Interviewer: The binder covers a mostly helical surface, with an adjoining loop, on a type II toxin-antitoxin VapC family toxin from Actinomycetota.

The target is: MRLLVDTQVLIWEVLDPARLSPAASAAIDREIEDQEPLGVSAFSLVEIAYAVEKASNPMTSLDRDRILLLLRDAEAPFEVLPVDMAVAAQVGRVPRSANADPGDRIIVATVEVHGLGLISADRKIPGMTKQEVIW

The starting minibinder is: EVRIQLNPAFLFVIGDPRISPRHREIIEELASLLDQPIAVSEISDEQVRELLEVLRALARDEPYPIPRRVFETKIAKLEARLA

Structure prediction before any mutation:
Amino acid sequence: MRLLVDTQVLIWEVLDPARLSPAASAAIDREIEDQEPLGVSAFSLVEIAYAVEKASNPMTSLDRDRILLLLRDAEAPFEVLPVDMAVAAQVGRVPRSANADPGDRIIVATVEVHGLGLISADRKIPGMTKQEVIW
Amino acid sequence: EVRIQLNPAFLFVIGDPRISPRHREIIEELASLLDQPIAVSEISDEQVRELLEVLRALARDEPYPIPRRVFETKIAKLEARLA
Repeated sequence: MRLLVDTQVLIWEVLDPARLSPAASAAIDREIEDQEPLGVSAFSLVEIAYAVEKASNPMTSLDRDRILLLLRDAEAPFEVLPVDMAVAAQVGRVPRSANADPGDRIIVATVEVHGLGLISADRKIPGMTKQEVIW
Repeated sequence: EVRIQLNPAFLFVIGDPRISPRHREIIEELASLLDQPIAVSEISDEQVRELLEVLRALARDEPYPIPRRVFETKIAKLEARLA
């Protein structure tokens, strides 16, 4: 495992891969070709649950199920990483951005604990960590 | 020991609407066997050939890279079982 995808990149890779940048798409393809699992935070599953419940432009239950069933499949190129004690303790060392989402700090803490690069389109994240951020 | 998960719910959700009546029948007949990871050696040669028929059709028609890769990985495990 060398890279983690954030929640939005996970959603786009499964449901709308044309939305990925060329660099993000190439990085994902390289990991799959090299048989390296893509990391996904367990917090991304929480964010998907909330995306179904949104008042404006909710994710459909079918699209949620497509993502969740794929993540549970043993042949899928994903590995779900827990928000364990090491990750939770690391969150406090992650700088807050001006529009810091608690989810952003959890994702950054996860890549720092596991020594991973991050695939993310969020322009705030590169300033929050020394880990490589791909977009 | 090579293990495989065929996950009938995944095949129906990802493969919909492309699952033919014949392919649905194959998945449904094997559904109780396939929900959990099992050793590929526990699957009969006839069942492997039926599953390959379904998975090859799904992989051929799948536009998205990651679901297509999942089908291809399952195909590779079943093909190696028959070799």

What are we judging by?

Designer: All structures and outcomes here are a model's predictions, not laboratory measurements. Each variant makes swaps in the binder and is compared with the current lead.

Interviewer: Gln5 hydrogen-bonds to target Ala74 and Glu75, and Tyr64 rests on target Pro17. Tighter or looser after Gln5→Asp and Tyr64→Leu?

Designer: Tighter, as predicted, making this the lead. Asp5 keeps both bonds and adds contact with target Asp73 despite their like charges, while Leu64 meets target Leu15. Either swap could be responsible.

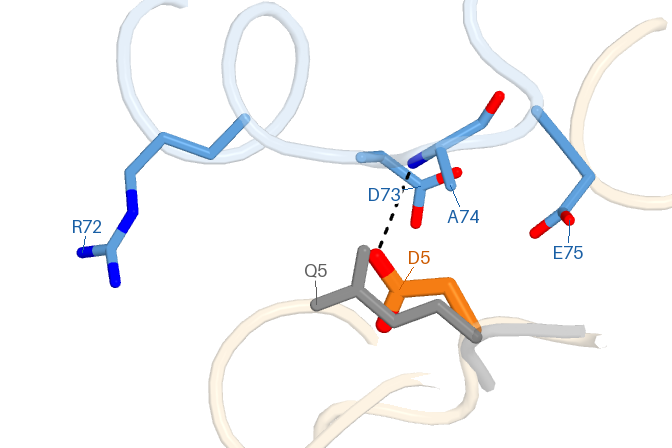
Gln5→Asp beside target Asp73, Ala74 and Glu75, with the old side chain gray, the new orange and the target blue. Only one of the repeated predictions is pictured each time, with dashes for its possible hydrogen bonds; a bond that most other predictions lack is treated as absent in the text.

Interviewer: Ala9 grazes target Leu69, and Thr73 touches target Glu75. How does Ala9→Glu with Thr73→Ile compare?

Designer: It is predicted to bind better, and both carry forward. Glu9 now sits against Leu69, and Ile73 stays on Glu75. The larger side chains may cover more surface.

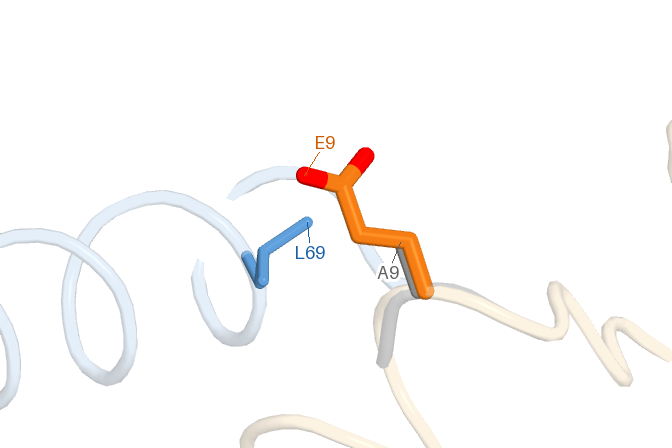
Ala9→Glu beside target Leu69.

Interviewer: Arg3 brushes target Glu75, while Lys74 salt-bridges target Asp73 and Glu75. Tell me what Arg3→Lys and Lys74→Arg do to affinity.

Designer: They lower predicted affinity sharply. Lys3 has no stable contact, Arg74 bridges only Asp73, and binder Asp5 loses target Ala74. Preserving charge apparently doesn't preserve the geometry.

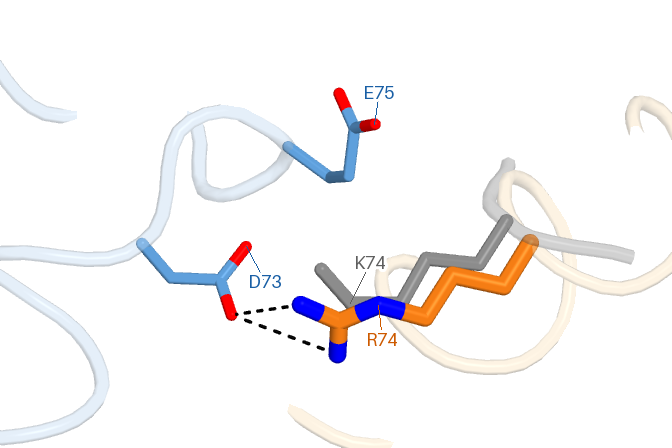
Lys74→Arg beside target Asp73 and Glu75.

Interviewer: Phe12 has no lasting target contact, and Ile14 lies against target Arg66. Do Phe12→Leu and Ile14→Phe favour binding?

Designer: They favour it in the model, giving a new lead. Leu12 stays off the interface and Phe14 lies on Arg66. An aromatic face suits arginine's flat, charged end, a plausible reason, though Leu12 could act indirectly.

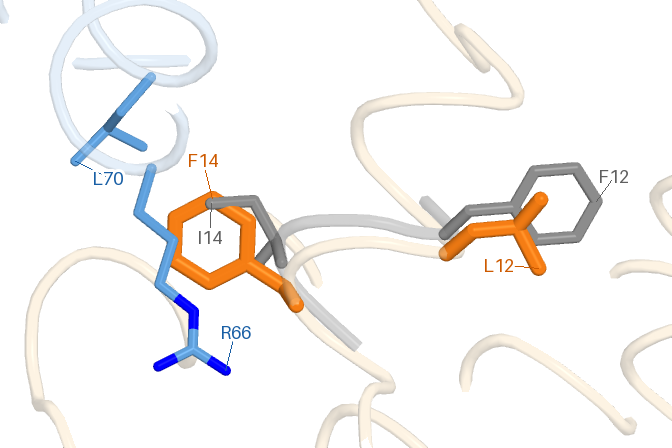
Ile14→Phe and Phe12→Leu, with target Arg66 and Leu70.

Interviewer: Phe10 covers target Leu69, Leu70 and Asp73, and Phe14 covers target Arg66. Should Phe10→Trp with Phe14→Asp keep, gain or lose binding?

Designer: It is likely to lose a great deal. Trp10 retains those neighbours and hydrogen-bonds to Asp73, but Asp14 finds no firm partner and binder Val13 leaves Arg66. An opposite charge seems a poor substitute for the ring.

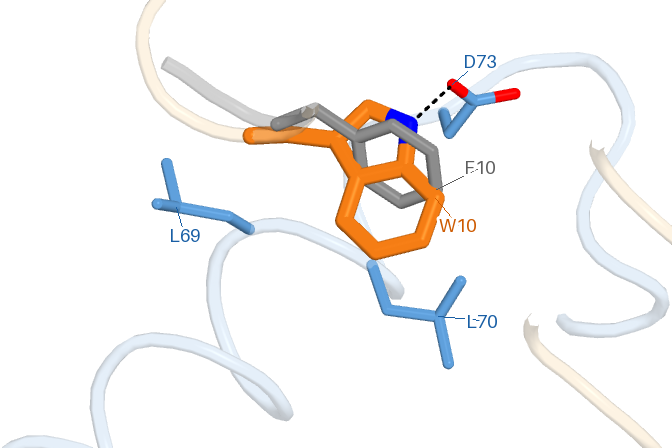
Phe10→Trp beside target Leu69, Leu70 and Asp73.

Interviewer: Asp5 bonds to target Ala74 and Glu75, and Phe10 sits on the two target leucines. Would Asp5→Trp and Phe10→Arg be worth keeping?

Designer: No, predicted binding falls steeply. Trp5 gives up its hydrogen bonds and leans on target Arg72. Arg10 salt-bridges target Asp73 but leaves the leucines, which probably need nonpolar cover.

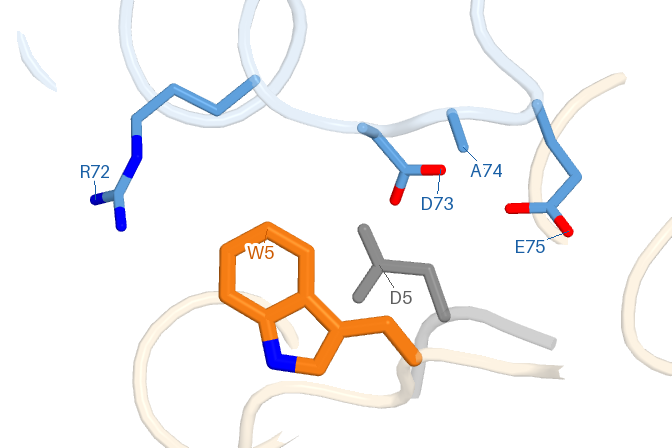
Asp5→Trp beside target Arg72, Asp73, Ala74 and Glu75.

Interviewer: Again Phe10 is on the target leucines and Phe14 on target Arg66. Tighter or looser with Phe10→Leu and Phe14→Ser?

Designer: Much looser, the model says. Leu10 misses target Leu70, Ser14 only skims target Leu62, and the binder shifts position. The rings may be what seats this helix.

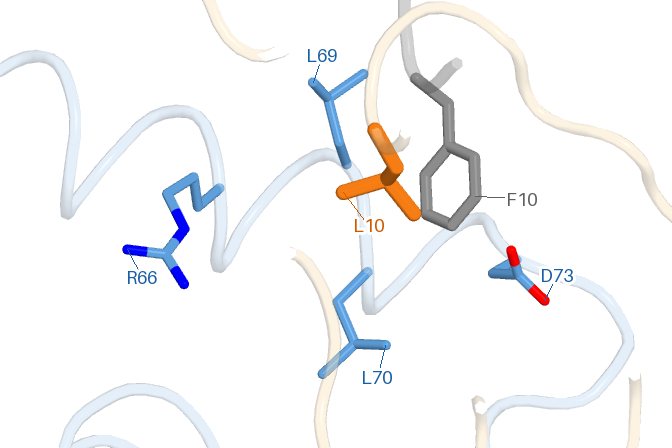
Phe10→Leu beside target Arg66, Leu69, Leu70 and Asp73.

Interviewer: Lys77 salt-bridges target Glu75. How does Lys77→Asn compare with the lead, together with Phe14→Ile opposite target Arg66?

Designer: Its predicted binding is far worse, with no reliable placement to read contacts from. Earlier leads docked with Ile14, so removing the lysine's charge may contribute.

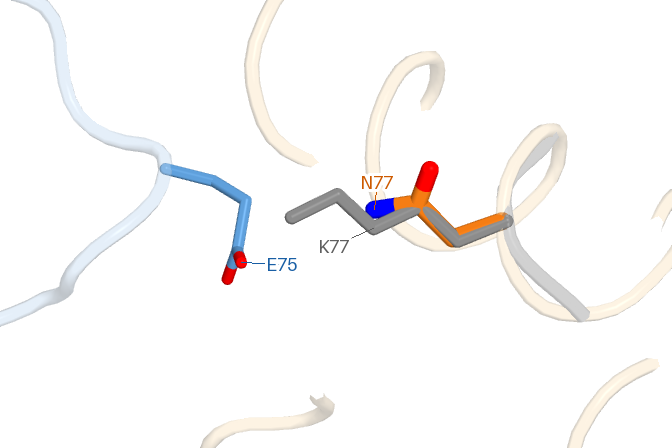
Lys77→Asn beside target Glu75, overlaid on the lead's pose.

Interviewer: Glu9 touches target Leu69, and binder Arg69 touches target Ile32. What do Glu9→Arg and Arg69→Gln do to affinity?

Designer: They leave it about unchanged in the prediction, so the lead stands. Arg9 still meets Leu69, while Gln69 hardly reaches Ile32. Position 9 seems to tolerate either charge, perhaps because the side chain's carbon stem makes the contact.

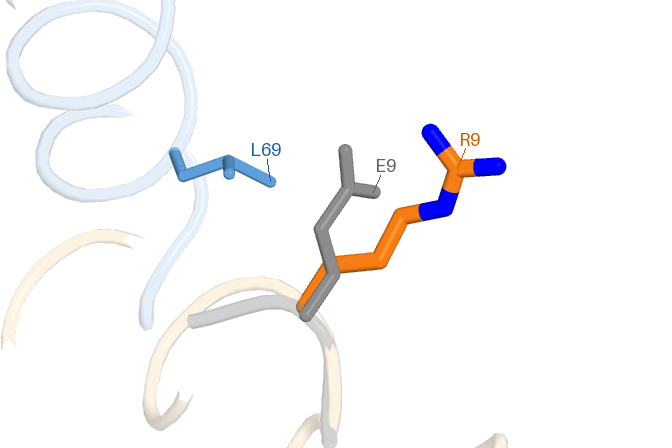
Glu9→Arg beside target Leu69.

Interviewer: Arg3 brushes target Glu75, Asp16's backbone bonds to target Arg66, Glu29 has no regular contact, and Leu64 touches target Leu15. Do Arg3→Tyr, Asp16→Glu, Glu29→Arg and Leu64→Val favour binding?

Designer: Together they are predicted to, and all four enter the lead. Val64 now meets target Val14 and Pro17, a nonpolar patch that may suit it. The other three show no contact changes, and credit can't be assigned.

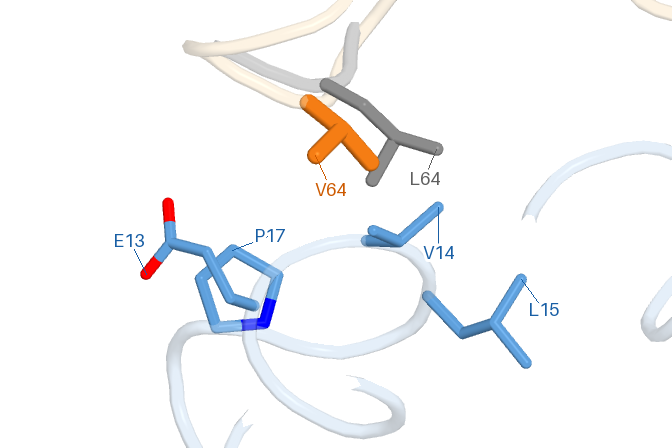
Leu64→Val beside target Glu13, Val14, Leu15 and Pro17.

Interviewer: Phe14 now spans target Arg66 and Leu70, and Lys74 bridges target Asp73 and Glu75. Keep, gain or lose binding with Phe14→Asp and Lys74→Tyr?

Designer: A heavy loss is expected, and the model can't settle on a placement. Removing both a ring and a paired charge plausibly loosens two separate anchors.

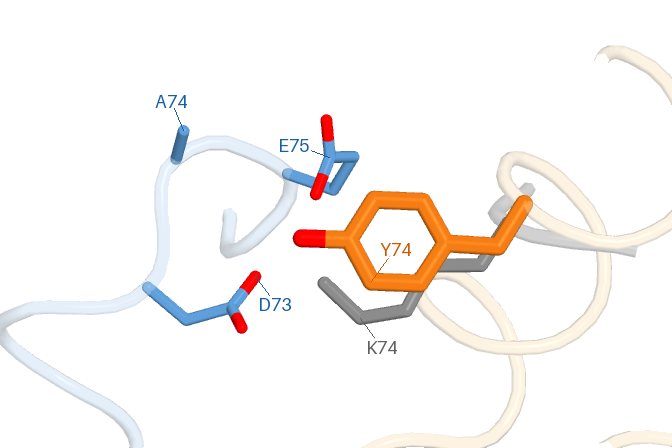
Lys74→Tyr beside target Asp73, Ala74 and Glu75, overlaid on the lead's pose.

Interviewer: Val64 rests on target Val14 and Pro17, and Ile73 on target Glu75. Are Val64→His and Ile73→His worth adopting?

Designer: No, modelled binding declines. His64 touches Pro17 and hydrogen-bonds to the backbone of target Leu15, while His73 stays on Glu75. The contacts don't readily explain the drop.

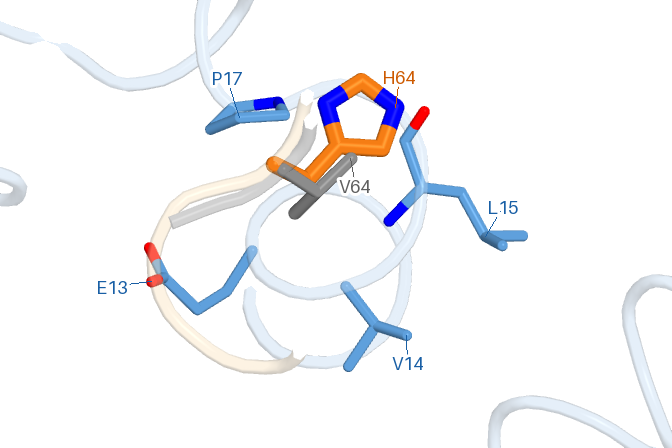
Val64→His beside target Val14, Leu15 and Pro17.

Interviewer: Asp5 holds target Ala74 and Glu75. Glu9, Phe10 and Val13 share target Leu69, with Val13 also on target Asp65 and Arg66. Tighter or looser after Asp5→Glu, Glu9→Leu, Phe10→His and Val13→Ala?

Designer: Looser, by prediction. Leu9 and His10 keep their neighbours, and His10 bonds to target Asp73. But Ala13 retains only a backbone bond, and both Glu5 and binder Lys74 lose their links to Glu75. These losses may add up.

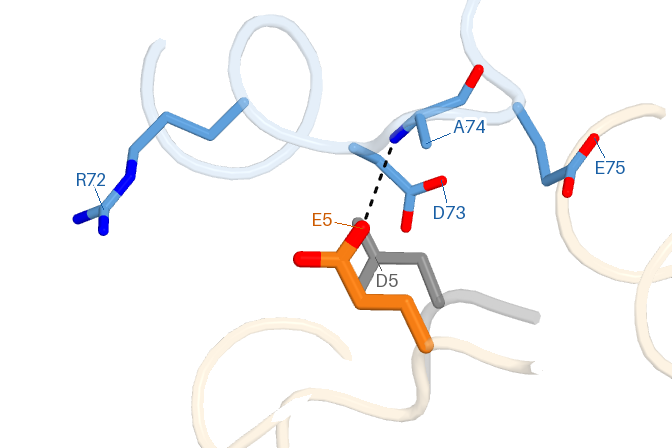
Asp5→Glu beside target Asp73, Ala74 and Glu75.

Interviewer: Ile66 nestles among target Glu13, Ile32, Pro77 and Phe78. How does Ile66→Thr compare, paired with Asp5→Lys opposite target Ala74 and Glu75?

Designer: It is predicted to bind worse. Thr66 bonds to Glu13 but loses Ile32, so a polar group may suit this largely greasy site less well. Lys5 forfeits its hydrogen bonds and forms no salt bridge, despite the acids nearby.

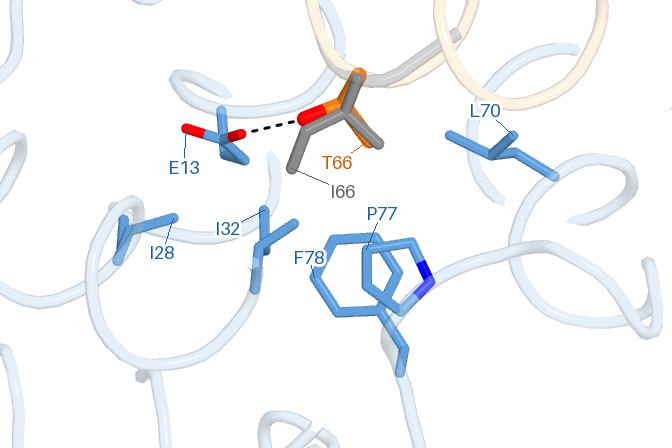
Ile66→Thr beside target Glu13, Ile32, Pro77 and Phe78.

Interviewer: Phe14 lies on target Arg66 and Leu70, while Gly15 has no consistent contact. What do Phe14→Ala and Gly15→Ile do to affinity?

Designer: They greatly lower it in the model. Ala14 scarcely reaches Arg66, binder Val13 loses its bond there, and Ile15 finds no partner. Bulk next door apparently cannot replace the ring.

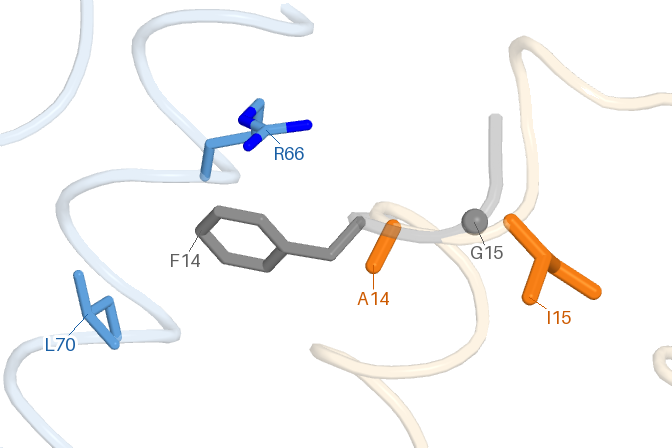
Phe14→Ala and Gly15→Ile, with target Arg66 and Leu70.

Interviewer: Phe10 covers target Leu69, Leu70 and Asp73, and Val13 covers target Asp65, Arg66 and Leu69. Do Phe10→Ile and Val13→Gln favour binding?

Designer: They disfavour it, as computed. Ile10 keeps its neighbours, but Gln13 packs only against Leu69, though its backbone bond survives. Binder Phe14 also loses Leu70, suggesting a less snug helix.

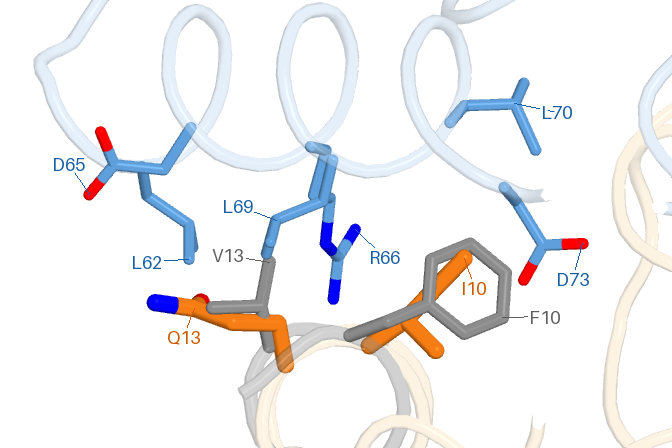
Val13→Gln and Phe10→Ile beside target Asp65, Arg66, Leu69, Leu70 and Asp73.

Interviewer: Phe14 and Glu16's backbone both engage target Arg66. Keep, gain or lose binding with Phe14→Ile and Glu16→Asp?

Designer: A large loss is likely, with no dependable placement. Both residues appeared in earlier leads that docked, so their effect may depend on the surrounding sequence.

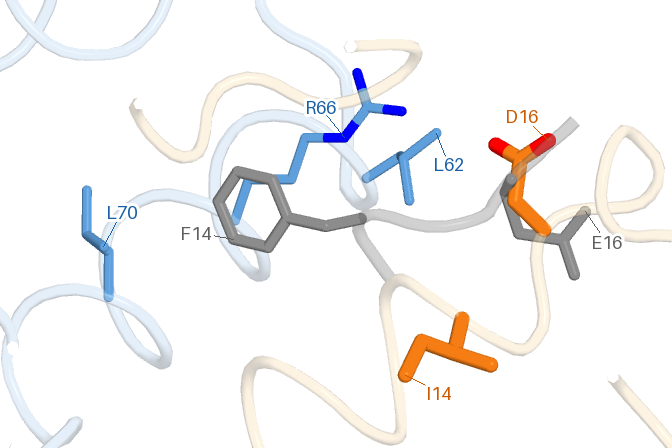
Phe14→Ile and Glu16→Asp, with target Leu62, Arg66 and Leu70, overlaid on the lead's pose.

Interviewer: Which design comes out best overall?

Designer: The current lead, carrying Tyr3, Asp5, Glu9, Leu12, Phe14, Glu16, Arg29, Val64 and Ile73. It is predicted to bind far better than the start, with a confidently modelled interface.

Its sequence is: EVYIDLNPEFLLVFGEPRISPRHREIIERLASLLDQPIAVSEISDEQVRELLEVLRALARDEPVPIPRRVFEIKIAKLEARLA

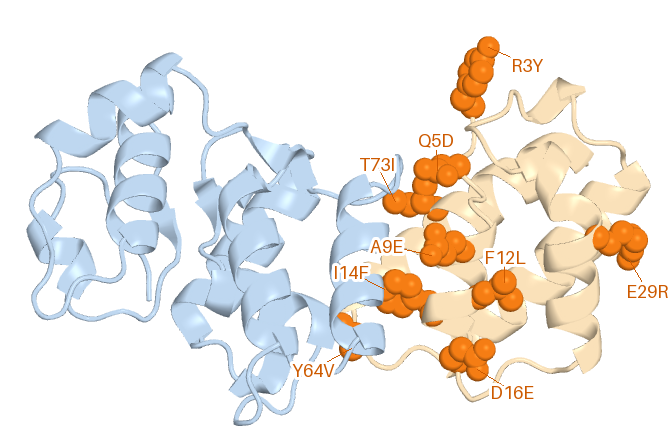
The final complex, target pale blue and binder pale orange, with side chains that differ from the start as orange spheres.

Interviewer: What does this target want from a binder?

Designer: The predictions favour nonpolar cover for the target helix bearing Arg66, Leu69 and Leu70: phenylalanines at binder positions 10 and 14, with valine at 13. Every variant replacing Phe14 fares far worse, though each includes another swap.

At the target's acidic loop, they favour Asp5 for hydrogen bonds to the backbone, Lys74 and Lys77 for salt bridges, and Ile73 alongside. Binder Val64 and Ile66 suit the neighbouring nonpolar patches, while position 9 accepts either charge.

With swaps always grouped, individual preferences remain inferences. Still, the predictions argue against shrinking the rings, disturbing the lysines, or trading nonpolar packing for an extra hydrogen bond or salt bridge.